Engineer: The target is a RusA family crossover junction endodeoxyribonuclease: MKQVIQGTCPSKSNCYRIGTKGLFKTAALTRYENMFYIQCNHYRNRNITDYFELHVDVFYPNQRADLDNSLKIVLDCLQKVKAIKNDNKCVKIVAQKFLDAKEPRIEFQLIEV

The starting binder is: DEENEDILEFIAEQYDEMREKLSGDGDDGMTEEEKMEMVENFILMLEEFEKWLKKQEEEEEQQ

Modelled complex:
């Protein structure tokens, strides 16, 4: 079942900063993770423990974003929402980059193997 | 339902983390602007939850 998460994955440089006590999440990453949790109706708490595939389309507001950075964020968010137990069970990623300045989002599906 | 409770628990966890970072004892090098952004993020999360609730209510009425 296809899940949509509205918003733009933050850039690699805008996910963490170095503080006095180590790395801290930026406000941008925290905001994205919070929105991801609330919007992830289909997969929240699914606790997939077996092998799975991630199929995702990422719609960016401009061409500057790196697709691989967004994949890391999505997998981290999937663990945070307890959709998956561990991303080391991901055996295949099918990802596409699109432009959509009017509605930046991701559309994804998890397929259990 | 259970989804409402899961989201409310998540929100409570984010609130607790925010309180810890805003305390003077939890100074982790955050600027006042970063603290303000953290509060704004929490407010935006509450607004998103309100939208989520309205969407669930509308879907139930259409069934």
């Amino acid at each position: 079942m296809k899940q949509v998460i509205q918003g733009t994955c933050p850039s690699k440089s805008n996910c963490y900063r170095i503080g006095t006590k180590g790395l801290f999440k930026t406000a941008a990453l925290t905001r994205y993770e919070n929105m991801f949790y609330i919007q992830c109706n289909h997969y929240r708490n699914r606790n997939i423990t077996d092998y799975f595939e991630l199929h995702v389309d990422v719609f960016y507001p401009n061409q500057r974003a790196d697709l691989d950075n967004s994949l890391k964020i999505v997998l981290d968010c999937l663990q945070k929402v307890k959709a998956i137990k561990n991303d080391n069970k991901c055996v295949k990623i099918v990802a596409q980059k699109f432009l959509d300045a009017k509605e930046p989002r991701i559309e994804f599906q998890l397929i259990e193997v | 339902d259970e989804e409402n409770e899961d989201i409310l628990e998540f929100i409570a966890e984010q609130y607790d983390e925010m309180r810890e970072k805003l305390s003077g004892d939890g100074d982790d090098g955050m600027t006042e602007e970063e603290k303000m952004e953290m509060v704004e993020n929490f407010i935006l999360m509450l607004e998103e939850f309100e939208k989520w609730l309205k969407k669930q209510e509308e879907e139930e009425e259409q069934q």

Where do they meet?

Analyst: The binder's two helices lie along the target helix running through Arg31, Asn34, Tyr37 and Ile38, and reach the loop carrying Arg44 and Asn45. The binder's connecting loop meets the target between Arg17 and Phe24. Every structure and binding effect here is predicted by computation, not measured in a laboratory.

Engineer: What does Phe10 to Ile do in the binder's first helix?

Analyst: Computed binding goes down sharply. Phe10 rests against the target's Asn34, Tyr37 and Lys80, whereas the mutant has no reliably predicted placement. A short, branched side chain probably cannot cover the same surface as a flat ring.

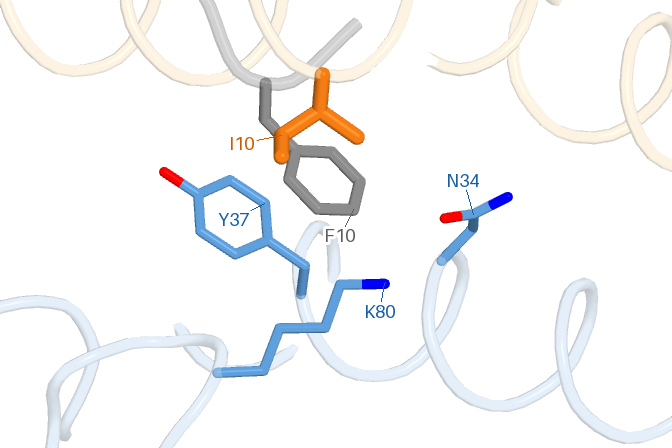
Phe10 to Ile near Asn34, Tyr37 and Lys80, with the old side chain gray, the new one orange and target residues blue. Here and below, any dashes link polar atoms that lie close in one sampled model; the text follows the consensus of the predictions, so the two can differ.

Engineer: And Asp27 to Ser, in the loop?

Analyst: It ranks lower. Either side chain only grazes the target's Lys21, so the contacts do not explain the drop.

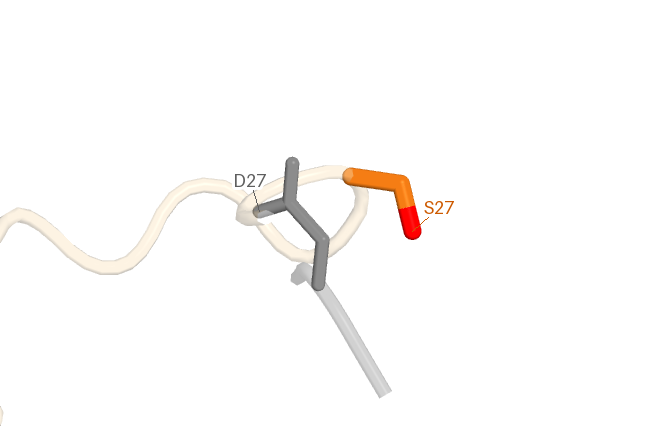
Asp27 to Ser, with the old binder laid onto the new pose and no target residue close enough to draw.

Engineer: What about Leu44 to Asp, in the second helix?

Analyst: Computed binding goes up, and this mutant becomes the parent sequence. Leucine simply lies against the target's Arg31, while aspartate keeps that contact and adds a salt bridge. Pairing opposite charges plausibly outweighs the hydrogen bond that the binder's Asn41 loses to the same arginine. The binder's Asp28 also gains contacts with the target's Gly19 and Thr20.

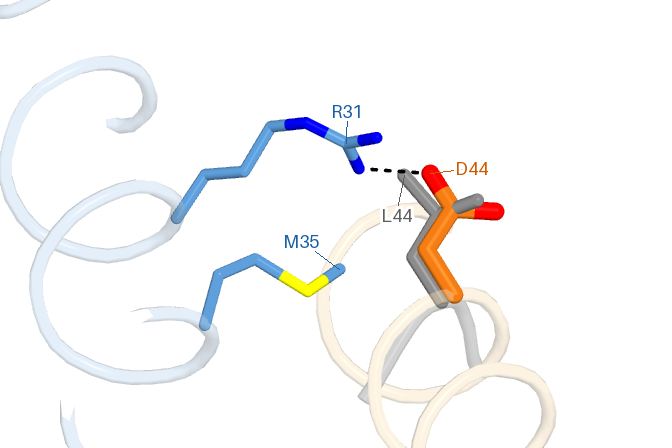
Leu44 to Asp beside the target's Arg31 and Met35.

Engineer: How does Ile7 to Gln fare with Glu37 to Val, one in each helix?

Analyst: The pair ranks far lower. Ile7 sits against the target's Tyr37 and Arg44. Glutamine leaves Tyr37 for Ile38, hydrogen bonding to its backbone. Valine at 37 scarcely reaches the target's Ala27, which glutamate lies against. Either loss could matter.

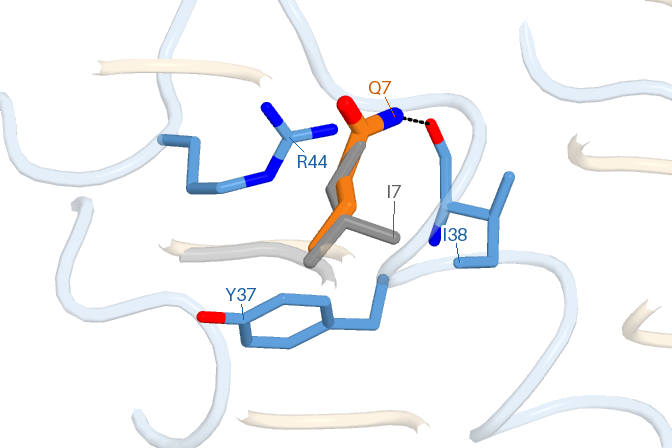
Ile7 to Gln among the target's Tyr37, Ile38 and Arg44.

Engineer: Take Phe10 to Lys with Trp52 to Thr, in the second helix.

Analyst: Computed binding goes down. Of the ring's target partners, lysine retains only Tyr37. Trp52 covers the target's Ile38 and Asn41 and hydrogen bonds to the latter, while the much smaller threonine just brushes Ile38. With both aromatic rings gone, the cost cannot be assigned to either.

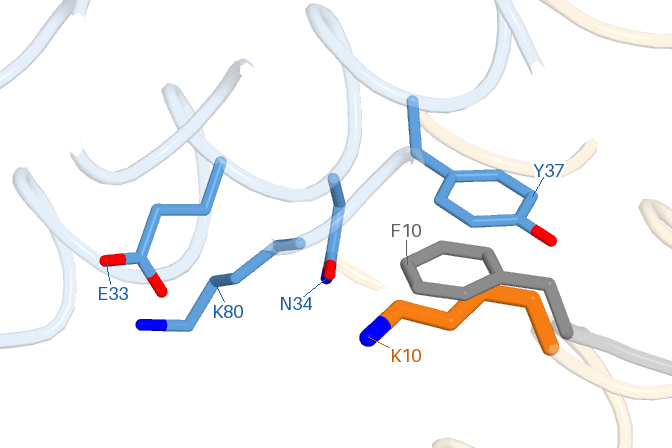
Phe10 to Lys near the target's Glu33, Asn34, Tyr37 and Lys80.

Engineer: What happens with Glu3 to Asp in the first helix and Phe49 to Asp in the second?

Analyst: The mutant ranks much lower, and its position on the target is uncertain. In the parent sequence, Glu3 forms a salt bridge with the target's Arg44, and Phe49 lightly touches Ile38. Shortening the acid might break the bridge, or a charge at 49 might disturb the binder's own packing.

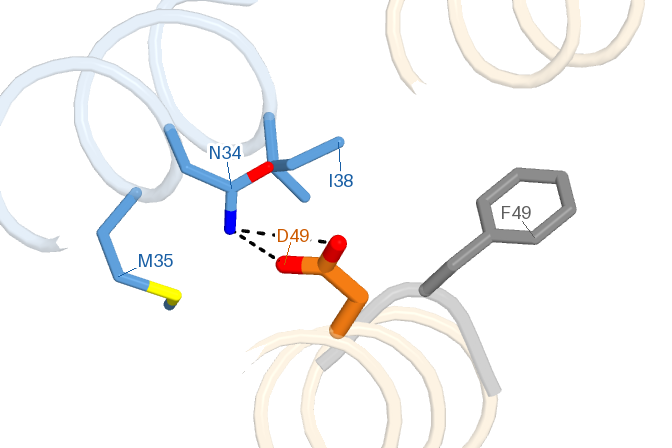
Phe49 to Asp near the target's Asn34, Met35 and Ile38.

Engineer: Suppose Phe10 to Ile comes with Lys21 to Trp, also in the first helix.

Analyst: That ranks lower than the parent sequence. Isoleucine touches the target's Tyr37 and Val81 but misses Asn34 and Lys80. Binder position 21 trades the target's Phe24 for Lys25, and the binder's Asp28 loses hydrogen bonds to the target backbone. The decline fits the earlier isoleucine result, though tryptophan may contribute.

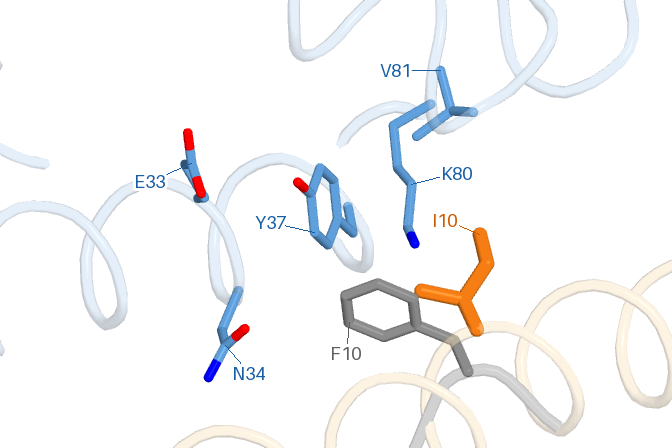
Phe10 to Ile amid the target's Glu33, Asn34, Tyr37, Lys80 and Val81.

Engineer: And Phe10 to Leu with Asp25 to Lys, in the loop?

Analyst: Here computed binding goes down. Leucine is hydrophobic but keeps only the target's Tyr37. The backbone of Asp25 hydrogen bonds to the target's Lys21, whereas the lysine replacing it makes no lasting contact. Adding positive charge near a target lysine may hurt, but the substitutions are not separated.

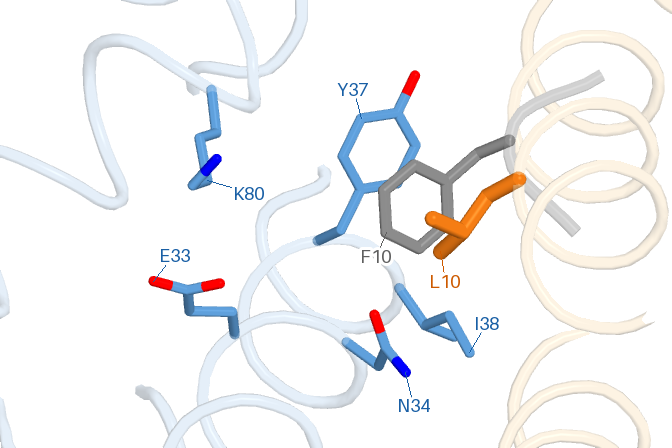
Phe10 to Leu near the target's Glu33, Asn34, Tyr37, Ile38 and Lys80.

Engineer: What if Phe10 to Leu is paired with Asp6 to Asn, a helical turn away?

Analyst: Computed binding goes down steeply. Leucine reaches the target's Asn34 and Tyr37 but not Lys80. Position 6 gives up its hydrogen bond to the target's Asn45 and leans on Tyr37 instead, while the binder's Trp52 comes off Ile38. The damage seems spread over both helices.

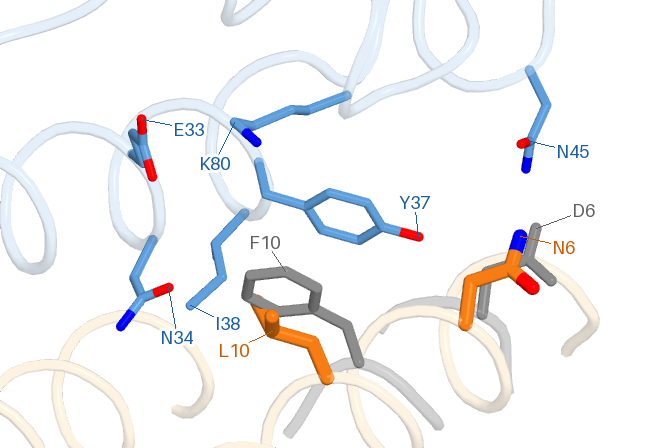
Phe10 to Leu and Asp6 to Asn, with the target's Glu33, Asn34, Tyr37, Ile38, Asn45 and Lys80.

Engineer: How about Met30 to Leu, in the loop?

Analyst: The ranking is essentially unchanged, so the parent sequence stays. Methionine lies on the target's Phe24, while leucine only skims Arg17. That hydrophobic contact appears dispensable, or is offset by the binder's Glu48 settling against the target's Gln39.

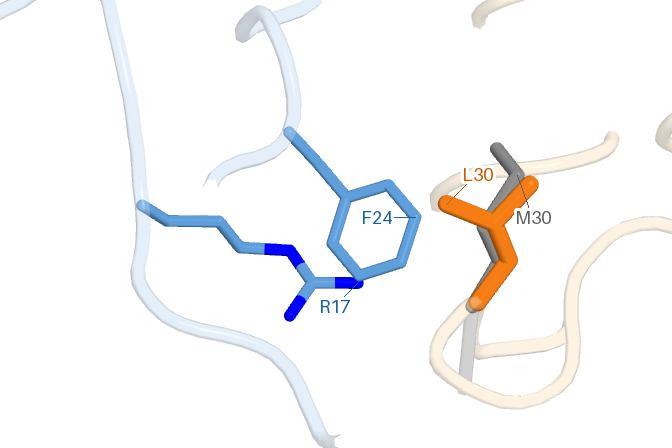
Met30 to Leu beside the target's Arg17 and Phe24.

Engineer: And Asp28 to Glu, nearby?

Analyst: Computed binding holds about level, and the substitution is not kept. Aspartate hydrogen bonds to the target's Thr20 and Lys21 and touches Gly19 and Phe24. The longer glutamate keeps Phe24, and its backbone bonds to Arg17 instead. This loop seems to have more than one workable arrangement.

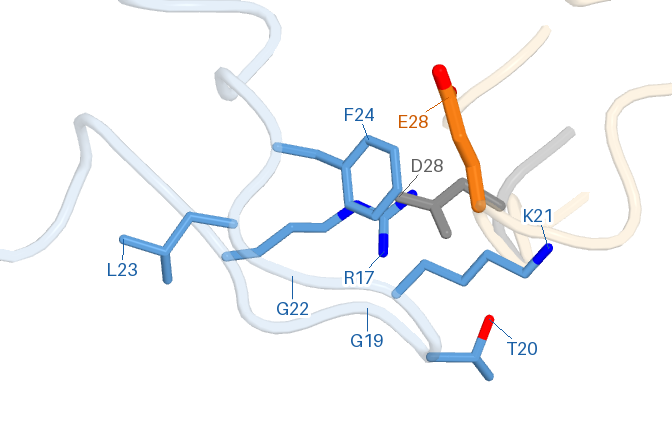
Asp28 to Glu alongside the target's Arg17 and its stretch from Gly19 to Phe24.

Engineer: What do Phe10 to Met and Asp44 to Ser do together?

Analyst: They rank far lower. Flexible methionine touches the target's Tyr37 and Ile38, leaving Asn34 and Lys80. Serine hydrogen bonds to the target's Arg31 but has no charge for a salt bridge. Both changes plausibly contribute.

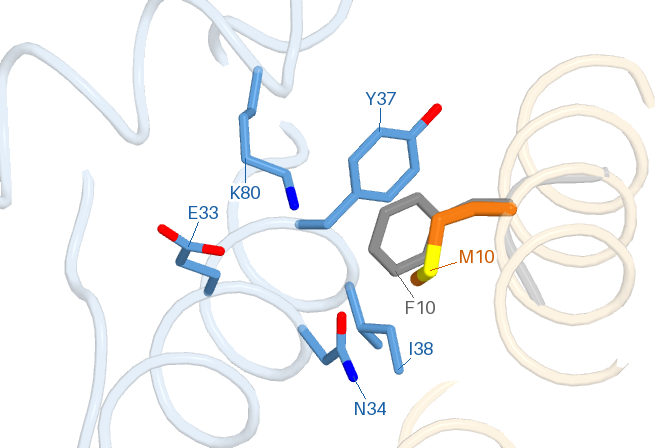
Phe10 to Met near the target's Glu33, Asn34, Tyr37, Ile38 and Lys80.

Engineer: What about Asp44 to Tyr alone?

Analyst: Computed binding goes down by a wide margin. Tyrosine lies against the target's Arg31 without the salt bridge, and the binder's Asn41 regaining its hydrogen bond there does not compensate. Taken with leucine and serine, this suggests that negative charge is what suits position 44.

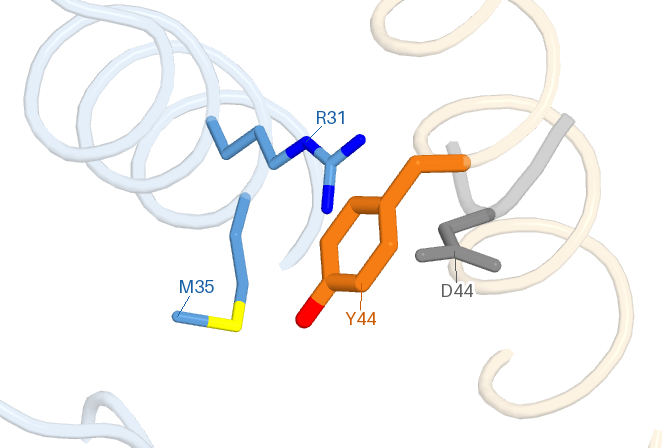
Asp44 to Tyr beside the target's Arg31 and Met35.

Engineer: And Phe10 to Gln by itself?

Analyst: It ranks far below the parent sequence. Glutamine keeps the target's Tyr37 but loses Asn34 and Lys80, and binder loop contacts with Gly19 and Thr20 slip too. A slender polar side chain apparently cannot replace the ring's broad face.

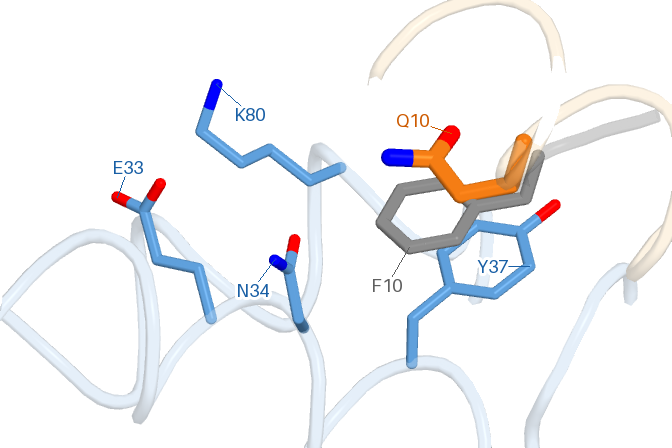
Phe10 to Gln near the target's Glu33, Asn34, Tyr37 and Lys80.

Engineer: How do Glu3 to Gln and Phe10 to Tyr fare?

Analyst: Computed binding goes up, making this the new parent sequence. Tyrosine preserves the ring's packing with the target's Asn34, Tyr37 and Lys80 and adds a hydrogen bond to Asn34. Glutamine exchanges the salt bridge to the target's Arg44 for a hydrogen bond, and the binder's Ile7 gains contact with Ile38. A ring with a polar tip is an appealing explanation, but neither substitution appears alone.

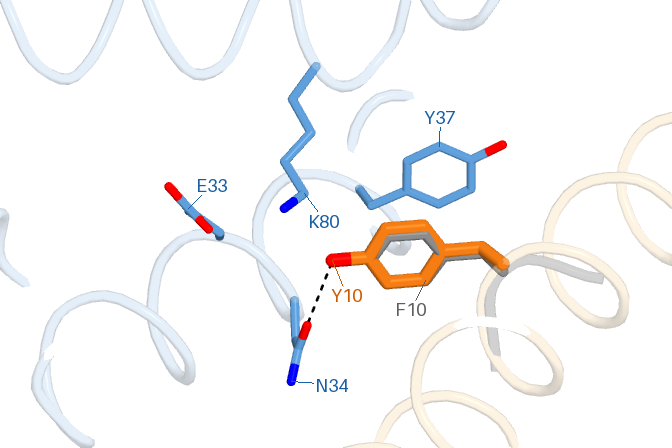
Phe10 to Tyr among the target's Glu33, Asn34, Tyr37 and Lys80.

Engineer: What does Gln56 to Ala do, late in the second helix?

Analyst: The mutant ranks lower. Glutamine only brushes the target's Asn41, and alanine makes no steady contact. That small loss hardly explains the result, though the effect may be indirect, since the binder's Ile7 loses the target's Tyr37 and its Asp28 loses contacts with Gly19 and Thr20.

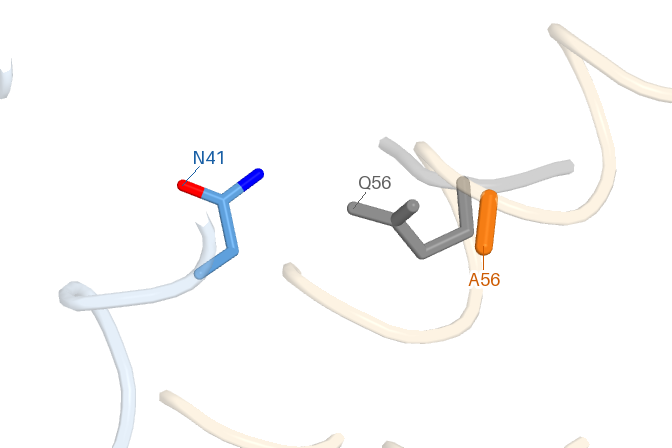
Gln56 to Ala beside the target's Asn41.

Engineer: Which design comes out on top?

Analyst: The one carrying Glu3 to Gln, Phe10 to Tyr and Leu44 to Asp. It ranks far higher than the start, with a confidently predicted interface: DEQNEDILEYIAEQYDEMREKLSGDGDDGMTEEEKMEMVENFIDMLEEFEKWLKKQEEEEEQQ

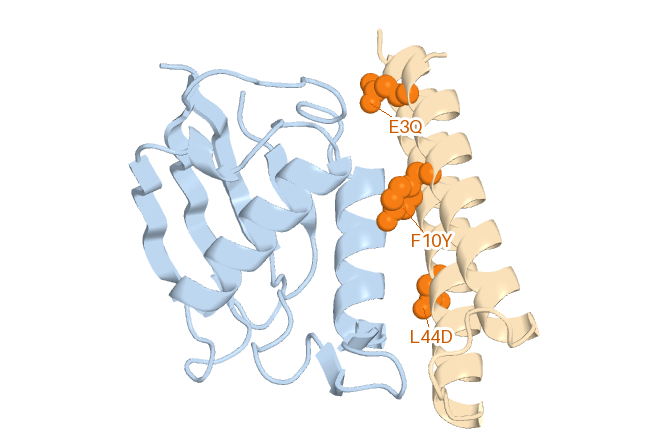
The final complex, with the target pale blue, the binder pale orange and side chains that differ from the start as orange spheres.

Engineer: So what does this target want from a binder?

Analyst: The predictions favor an aromatic ring at binder position 10, spanning the target's Asn34, Tyr37 and Lys80, and a negative charge at 44, facing Arg31. Every mutant with a nonaromatic residue at 10 ranks lower, and uncharged residues at 44 trail aspartate.

Around these, the best model has hydrophobic Ile7, Met45 and Trp52 covering the target's Ile38. Binder residues Gln3, Asp6 and Glu48 hydrogen bond to the target's Arg44, Asn45 and Gln39 respectively, and Glu34 pairs with its Arg17. The evidence for these is weaker, since none is changed alone.

The binder's loop tolerates conservative substitutions at 28 and 30, without gain. The predictions argue against losing the ring at 10 or the charge at 44, and against trimming Asp27 or Gln56 merely because they make little contact.